Side chains at the interface of a minibinder and a primase-associated domain

The surface covered by this binder consisted of a largely nonpolar helix, the short strand leading into it, and nearby loops bearing acidic and aromatic side chains. It belonged to a DNA primase/nucleoside triphosphatase C-terminal domain-containing protein, and the binder was a minibinder of 91 residues.

Target sequence: MSASHFQQFLTEATASDPSGDSPLGPDCLYGLYVSWAELHGLTPKPDQAFRAGMLRCGVDIRNSRLRMKGPAAADYILSSYPAVA

Starting binder sequence: MSEEEEFLEEAIELMKLVAERAVKKYPEITEERARQAVRQGEELLDFMVENNIPPSKFLMYAMRFVVGYFFKGPSINLDAFMKSVLEEVNQ

A model of the two together, with the target as the first chain:
Amino acid sequence: MSASHFQQFLTEATASDPSGDSPLGPDCLYGLYVSWAELHGLTPKPDQAFRAGMLRCGVDIRNSRLRMKGPAAADYILSSYPAVA
Amino acid sequence: MSEEEEFLEEAIELMKLVAERAVKKYPEITEERARQAVRQGEELLDFMVENNIPPSKFLMYAMRFVVGYFFKGPSINLDAFMKSVLEEVNQ
């Protein structure tokens, strides 16, 4: 079996942040996932499936200890500025 | 490589990536403005190192500055932003 869809997301778009100084909240984490899926030409799973997937990967979305990285983070950050455009 | 240097490299890398994508996605964001934003964002990172800002916050402040500069340009003032960072951290 190939690596899971959600494990690939976590590997490519997140890094460990054990200090927890700037944790990704649940909405930010899902938004980052959506950006990652779109970069790969994939249809993002709905929020409920994403939350279940994070749990299976051992991620507590309410206290993720993750920070964002990579091109998915870049797209997510820019998409968070849509009111200005 | 130290933890600080890792955070610094990550912030620089993401600033450049966001700038590249901003120019592609938004016609109002010129290559020159994006280069200016990144150049000033690097000065902001140097300032944060010099002022002992927690390295885990480098990315947040760098992104706040450069994205603001992409869309608002020179009305975003680096020296004023640096002062606001110190005020926020020192509360």
């Amino acid at each position: 079996m190939s690596a899971s869809h959600f494990q690939q997301f976590l590997t490519e778009a997140t890094a460990s942040d054990p200090s927890g100084d700037s944790p990704l909240g649940p909405d930010c984490l899902y938004g980052l996932y959506v950006s990652w899926a779109e970069l790969h030409g994939l249809t993002p799973k709905p929020d409920q499936a994403f939350r279940a997937g994070m749990l299976r990967c051992g991620v507590d979305i309410r206290n993720s200890r993750l920070r964002m990285k990579g091109p998915a983070a870049a797209d997510y950050i820019l998409s968070s500025y849509p009111a200005v455009a | 490589m130290s933890e600080e240097e890792e955070f610094l490299e990550e912030a620089i890398e993401l600033m450049k990536l966001v700038a590249e994508r901003a120019v592609k996605k938004y016609p109002e964001i010129t290559e020159e403005r994006a280069r200016q934003a990144v150049r000033q964002g690097e000065e902001l990172l140097d300032f944060m190192v010099e002022n002992n800002i927690p390295p885990s916050k480098f990315l947040m402040y760098a992104m706040r500055f450069v994205v603001g500069y992409f869309f608002k340009g020179p009305s975003i003032n680096l020296d004023a932003f640096m002062k606001s960072v110190l005020e926020e951290v020192n509360q």

In the starting design, the binder's first helix laid L14, L17, V18 and A22 along the target from G70 to L78. Binder E10 and R21 formed salt bridges with target R67 and D75, respectively. From the binder's third helix, S56 reached target D21, while M63, V67, F70 and F71 covered target I77, L78, Y81 and V84.

All structures and outcomes here were computed by comparing predicted interfaces, and none was measured. Each variant was made from the best design at that point, called the parent, and judged against it.

The mutation E10D left predicted binding unchanged. Aspartate is one methylene shorter than glutamate but has the same charge, and from the first helix it still formed the salt bridge with target R67. Binder L14 also gained contact with target I77, without evident benefit. The starting design remained the parent.

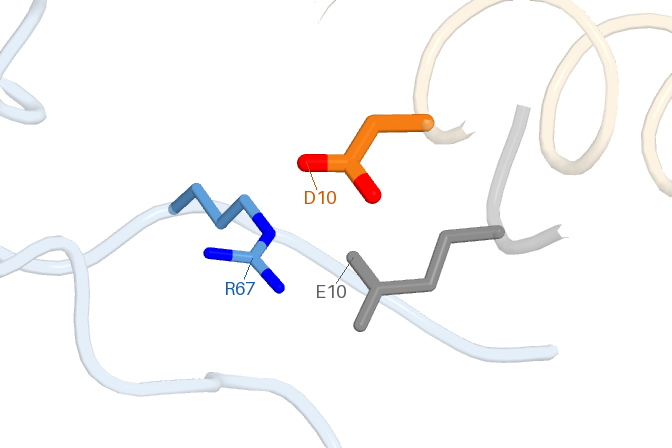
E10D is shown beside target R67, with the old side chain in gray, the new one in orange and the target in blue. Only one of the repeated predictions is pictured each time, with dashes for its possible hydrogen bonds; the description keeps to bonds found in a majority of the models.

With L59Q, in the third helix, predicted binding improved. The leucine had only grazed target M68, whereas the glutamine made a hydrogen bond to its backbone. An amide suits the exposed backbone of a strand, which probably explained the gain. Elsewhere, binder L14 gained contact with target I77 and binder L17 lost contact with target P71. This variant became the parent.

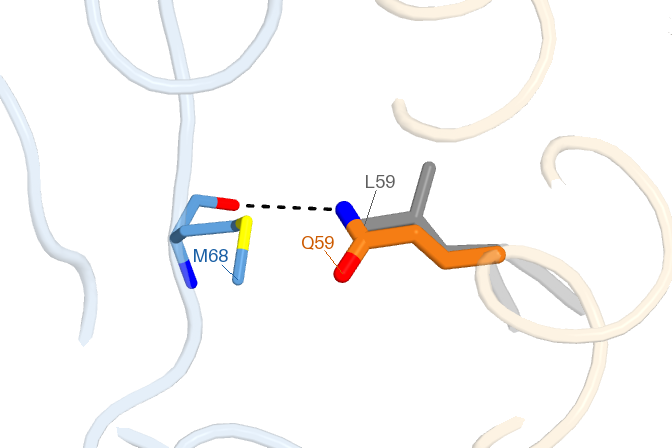
L59Q is shown with target M68.

V67A was predicted to be harmless. Alanine at this third-helix position rested against target Y81 as valine had, and new contacts appeared between binder F71 and target L78 and between binder K72 and target Y81. These neighbors may have made up for the smaller side chain. With no advantage, the mutation was not kept.

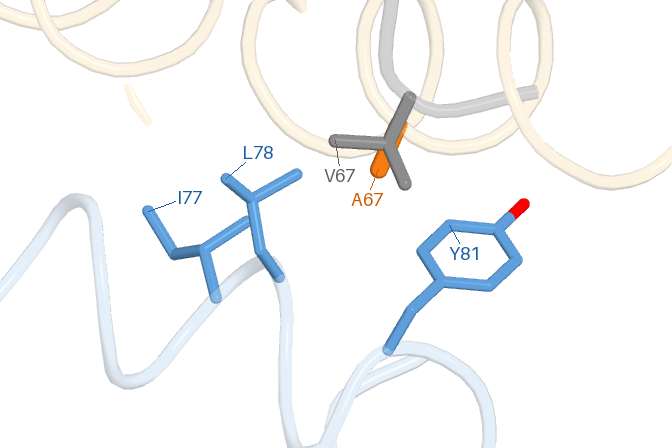
V67A is shown near target I77, L78 and Y81.

The pair L17E and A22R was strongly disfavored by the calculation. In the parent, binder L17 lay against target G70 and binder A22 against target L78. The variant could not be placed reliably on the target, so its contacts were unknown. Putting charges on the nonpolar face of the first helix was a plausible cause, since burying a charge means stripping away its water, but neither mutation could be blamed individually. Both were dropped.

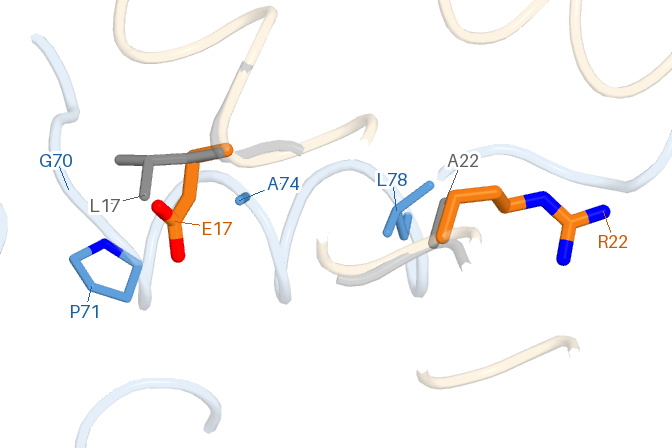
L17E and A22R are shown with target G70, P71, A74 and L78.

L14E weakened the modelled interaction. The leucine, in the middle of the first helix, had nestled among target A73, A74 and I77. Glutamate instead touched target G70 and hydrogen-bonded to the backbone of G70 and A74. Binder K25 also gained a salt bridge with target D75, and binder V67 reached target L78. The added contacts apparently did not repay the loss of leucine on a hydrophobic patch, and the parent kept L14.

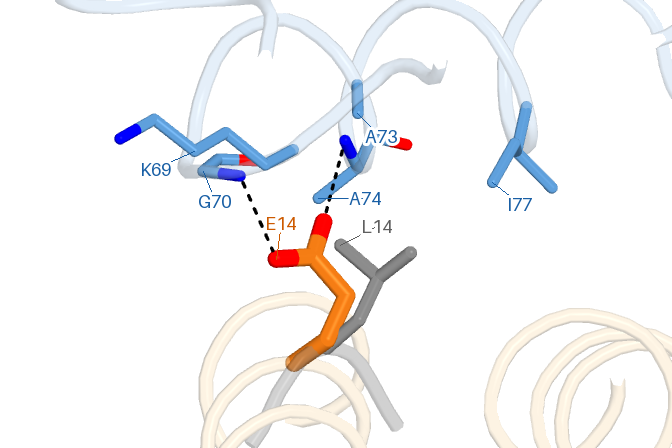
L14E is shown among target K69, G70, A73, A74 and I77.

S56H made no appreciable difference to predicted binding. Near the start of the third helix, histidine lay against target D21 just as serine had. Binder K25 gained a salt bridge with target D75 and a hydrogen bond to target S79, while binder R21 lost its packing against D75. The position seemed to have room for a larger polar residue, but serine was retained.

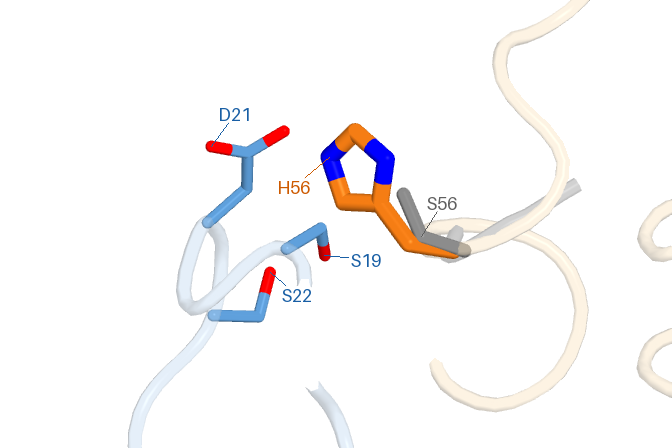
S56H is shown beside target S19, D21 and S22.

E10D, made this time in the parent carrying L59Q, improved predicted binding. Both acids again formed the salt bridge with target R67, and no other contact changed, so the contacts did not explain the result. The same mutation had been neutral in the starting design, suggesting either a dependence on the surrounding sequence or some variability in the calculation. D10 joined Q59 in the parent.

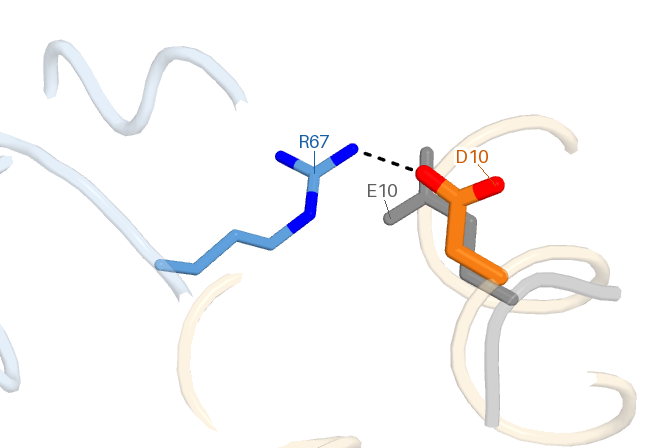
E10D is shown with target R67.

P54K left the modelled interaction about as strong as before. The proline, in the loop before the third helix, had scarcely reached target D21. Lysine formed a salt bridge with it, while binder Q59 lost some packing against target M68. An exposed ion pair competes with water and often adds little, which may have been the case here. The parent stayed as it was.

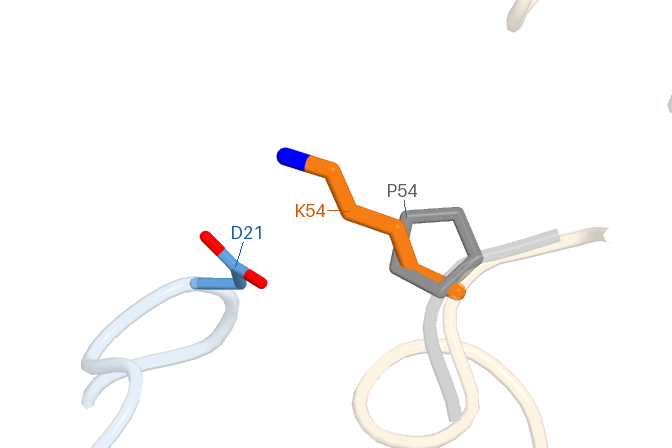
P54K is shown next to target D21.

Together, A22G and F70L were favored by the calculation. Binder A22 in the first helix and F70 in the third had both pressed against target L78, and their smaller replacements only brushed it. Binder L17 and R21 gained contact with target P71 and binder K25 formed a salt bridge with target D75, although binder Q59 lost packing against target M68. Less bulk around L78 may have let the first helix settle more closely, but the share due to each mutation was unknown. Both were carried forward.

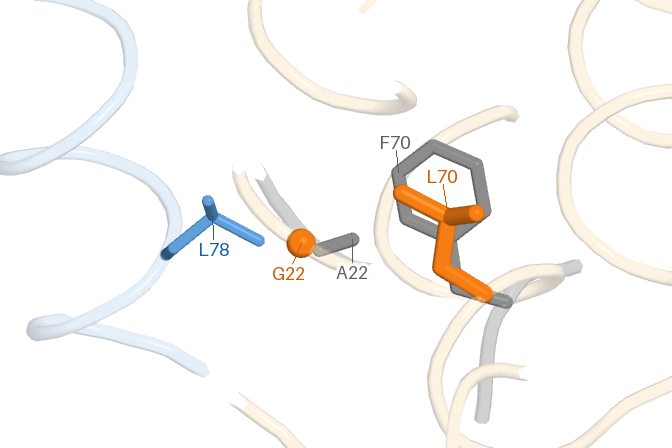
A22G and F70L are shown around target L78.

After K25A, predicted binding was unchanged. The lysine at the end of the first helix had paired with target D75, and alanine made no lasting contact with the target. That salt bridge therefore seemed dispensable, and was unlikely to be the main source of the preceding gain. The parent retained K25.

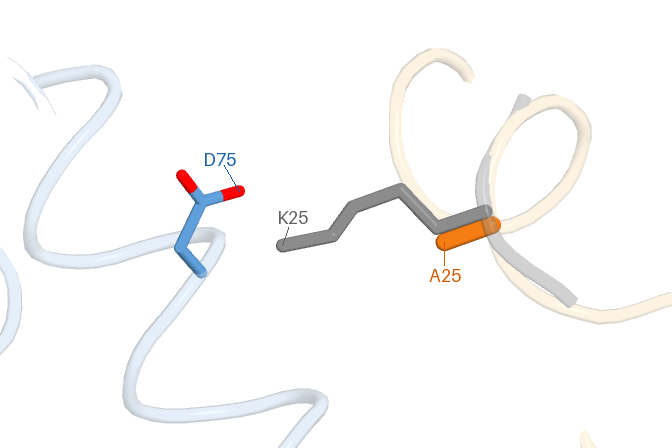
K25A is shown with target D75.

Y26F was neutral in the calculation. From the loop after the first helix, either ring leaned on target L78. The two residues differ only by a hydroxyl group, which apparently contributed little to this nonpolar contact. Tyrosine stayed in the parent.

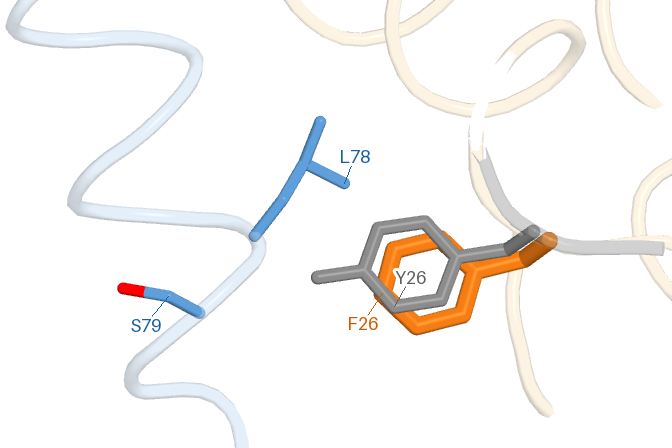
Y26F is shown near target L78 and S79.

Combining L14K with S56Y greatly reduced predicted binding. Binder L14 had covered target A73, A74 and I77, and binder S56 had hydrogen-bonded to target D21, but the variant yielded no dependable arrangement of the complex. The earlier results with L14E and S56H made a charge at position 14 the likelier cause. However, tyrosine is larger than histidine and was not tried alone, so it could also have contributed. Neither mutation was kept.

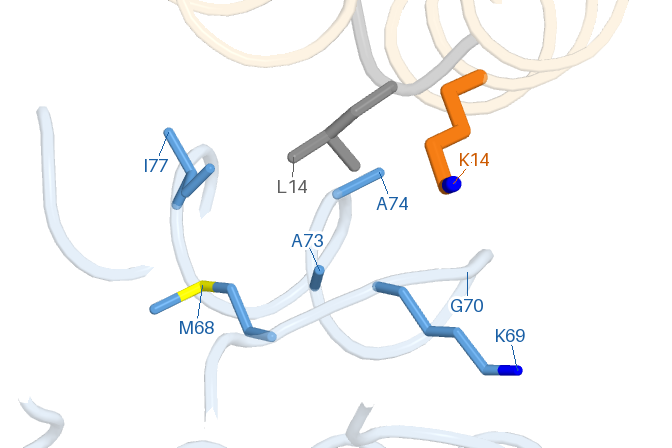
L14K is shown among target M68, K69, G70, A73, A74 and I77.

V18F with G68M was predicted to be very harmful. In the first helix, phenylalanine touched target A74, I77 and L78 as valine had, while position 68 in the third helix remained at the fringe of target Y81. Binder L14 lost contact with target I77, and the bridge from binder K25 to target D75 disappeared. The large ring may have wedged the helices apart, or methionine may have disturbed the binder's own packing. The two effects could not be separated, and the pair was discarded.

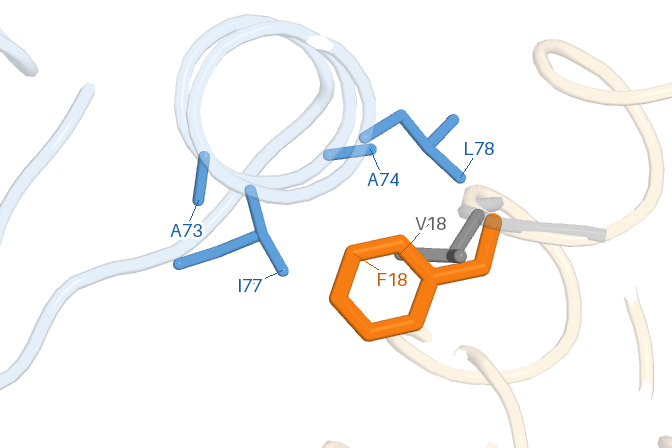
V18F is shown against target A73, A74, I77 and L78.

The modelled interaction became weaker with F71L. At the end of the third helix, phenylalanine had spanned target L78 and Y81, whereas leucine reached only Y81. The bridge from binder K25 to target D75 was lost too, but K25A had suggested that this mattered little. Losing the broad aromatic surface was the more likely explanation, and F71 was retained.

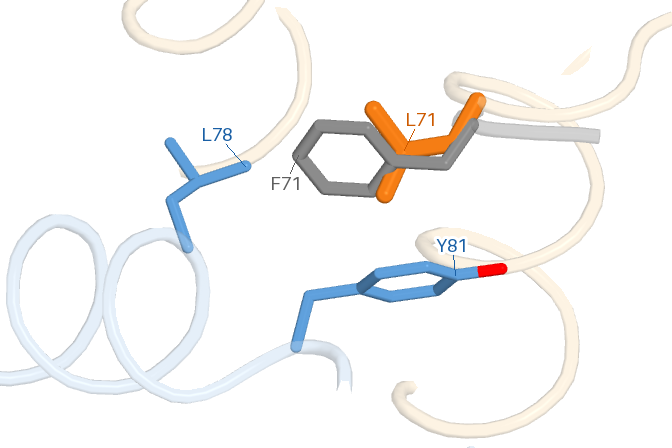
F71L is shown with target L78 and Y81.

G22I reduced predicted binding. Isoleucine made no more than glancing contact with target L78, like the glycine before it, yet binder V18 and Y26 both lost their contact with that residue. Binder K25 left its bridge with target D75 and touched L78, while binder D10 and R21 gained packing against target R67 and A74, respectively. A branched side chain here probably displaced its neighbors, consistent with the earlier variants carrying arginine or glycine. The parent kept G22.

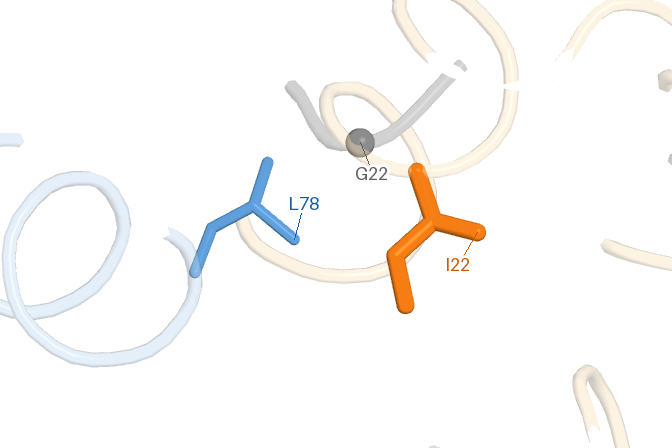
G22I is shown beside target L78.

The calculation was indifferent to V67L. Leucine preserved the contact with target Y81 and extended to target I77, while binder K25 lost its bridge with target D75. Since alanine had also been tolerated, this third-helix position seemed to accept nonpolar side chains of several sizes. The mutation was not adopted.

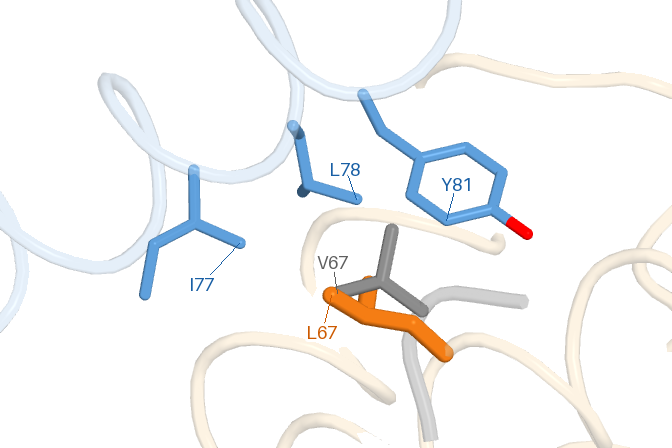
V67L is shown near target I77, L78 and Y81.

The best design overall carried E10D, A22G, L59Q and F70L. Its predicted binding was much stronger than that of the starting design, and its interface was modelled with confidence.

Final binder sequence: MSEEEEFLEDAIELMKLVAERGVKKYPEITEERARQAVRQGEELLDFMVENNIPPSKFQMYAMRFVVGYLFKGPSINLDAFMKSVLEEVNQ

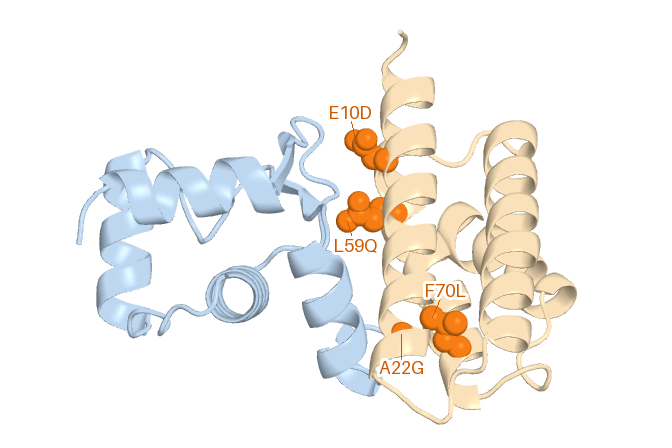
The whole final complex is shown with the target in pale blue, the binder in pale orange and the side chains that differ from the start as orange spheres.

Taken together, the predictions favored a binder with a closely fitted nonpolar face against the target helix. Binder L14 and V18 covered the patch formed by target A73, A74, I77 and L78, supported by binder L17, Y26 and M63, while an aromatic residue at binder position 71 spanned target L78 and Y81. Position 22 was best kept very small, with glycine favored in combination with leucine at 70. Position 67 accepted alanine, valine or leucine.

Around that face, the predictions favored glutamine at binder position 59 to meet the backbone of target M68 and, in that background, aspartate at 10 to pair with target R67. Binder R21 and S56 supplied polar contacts to target D75 and D21, but further salt bridges to those acids brought no clear predicted benefit. The changes to avoid were a charge at binder position 14, bulk at 22 and loss of the ring at 71. Paired mutations also cautioned, with less certainty about each position, against charges at 17 and 22 and larger side chains at 18 and 68.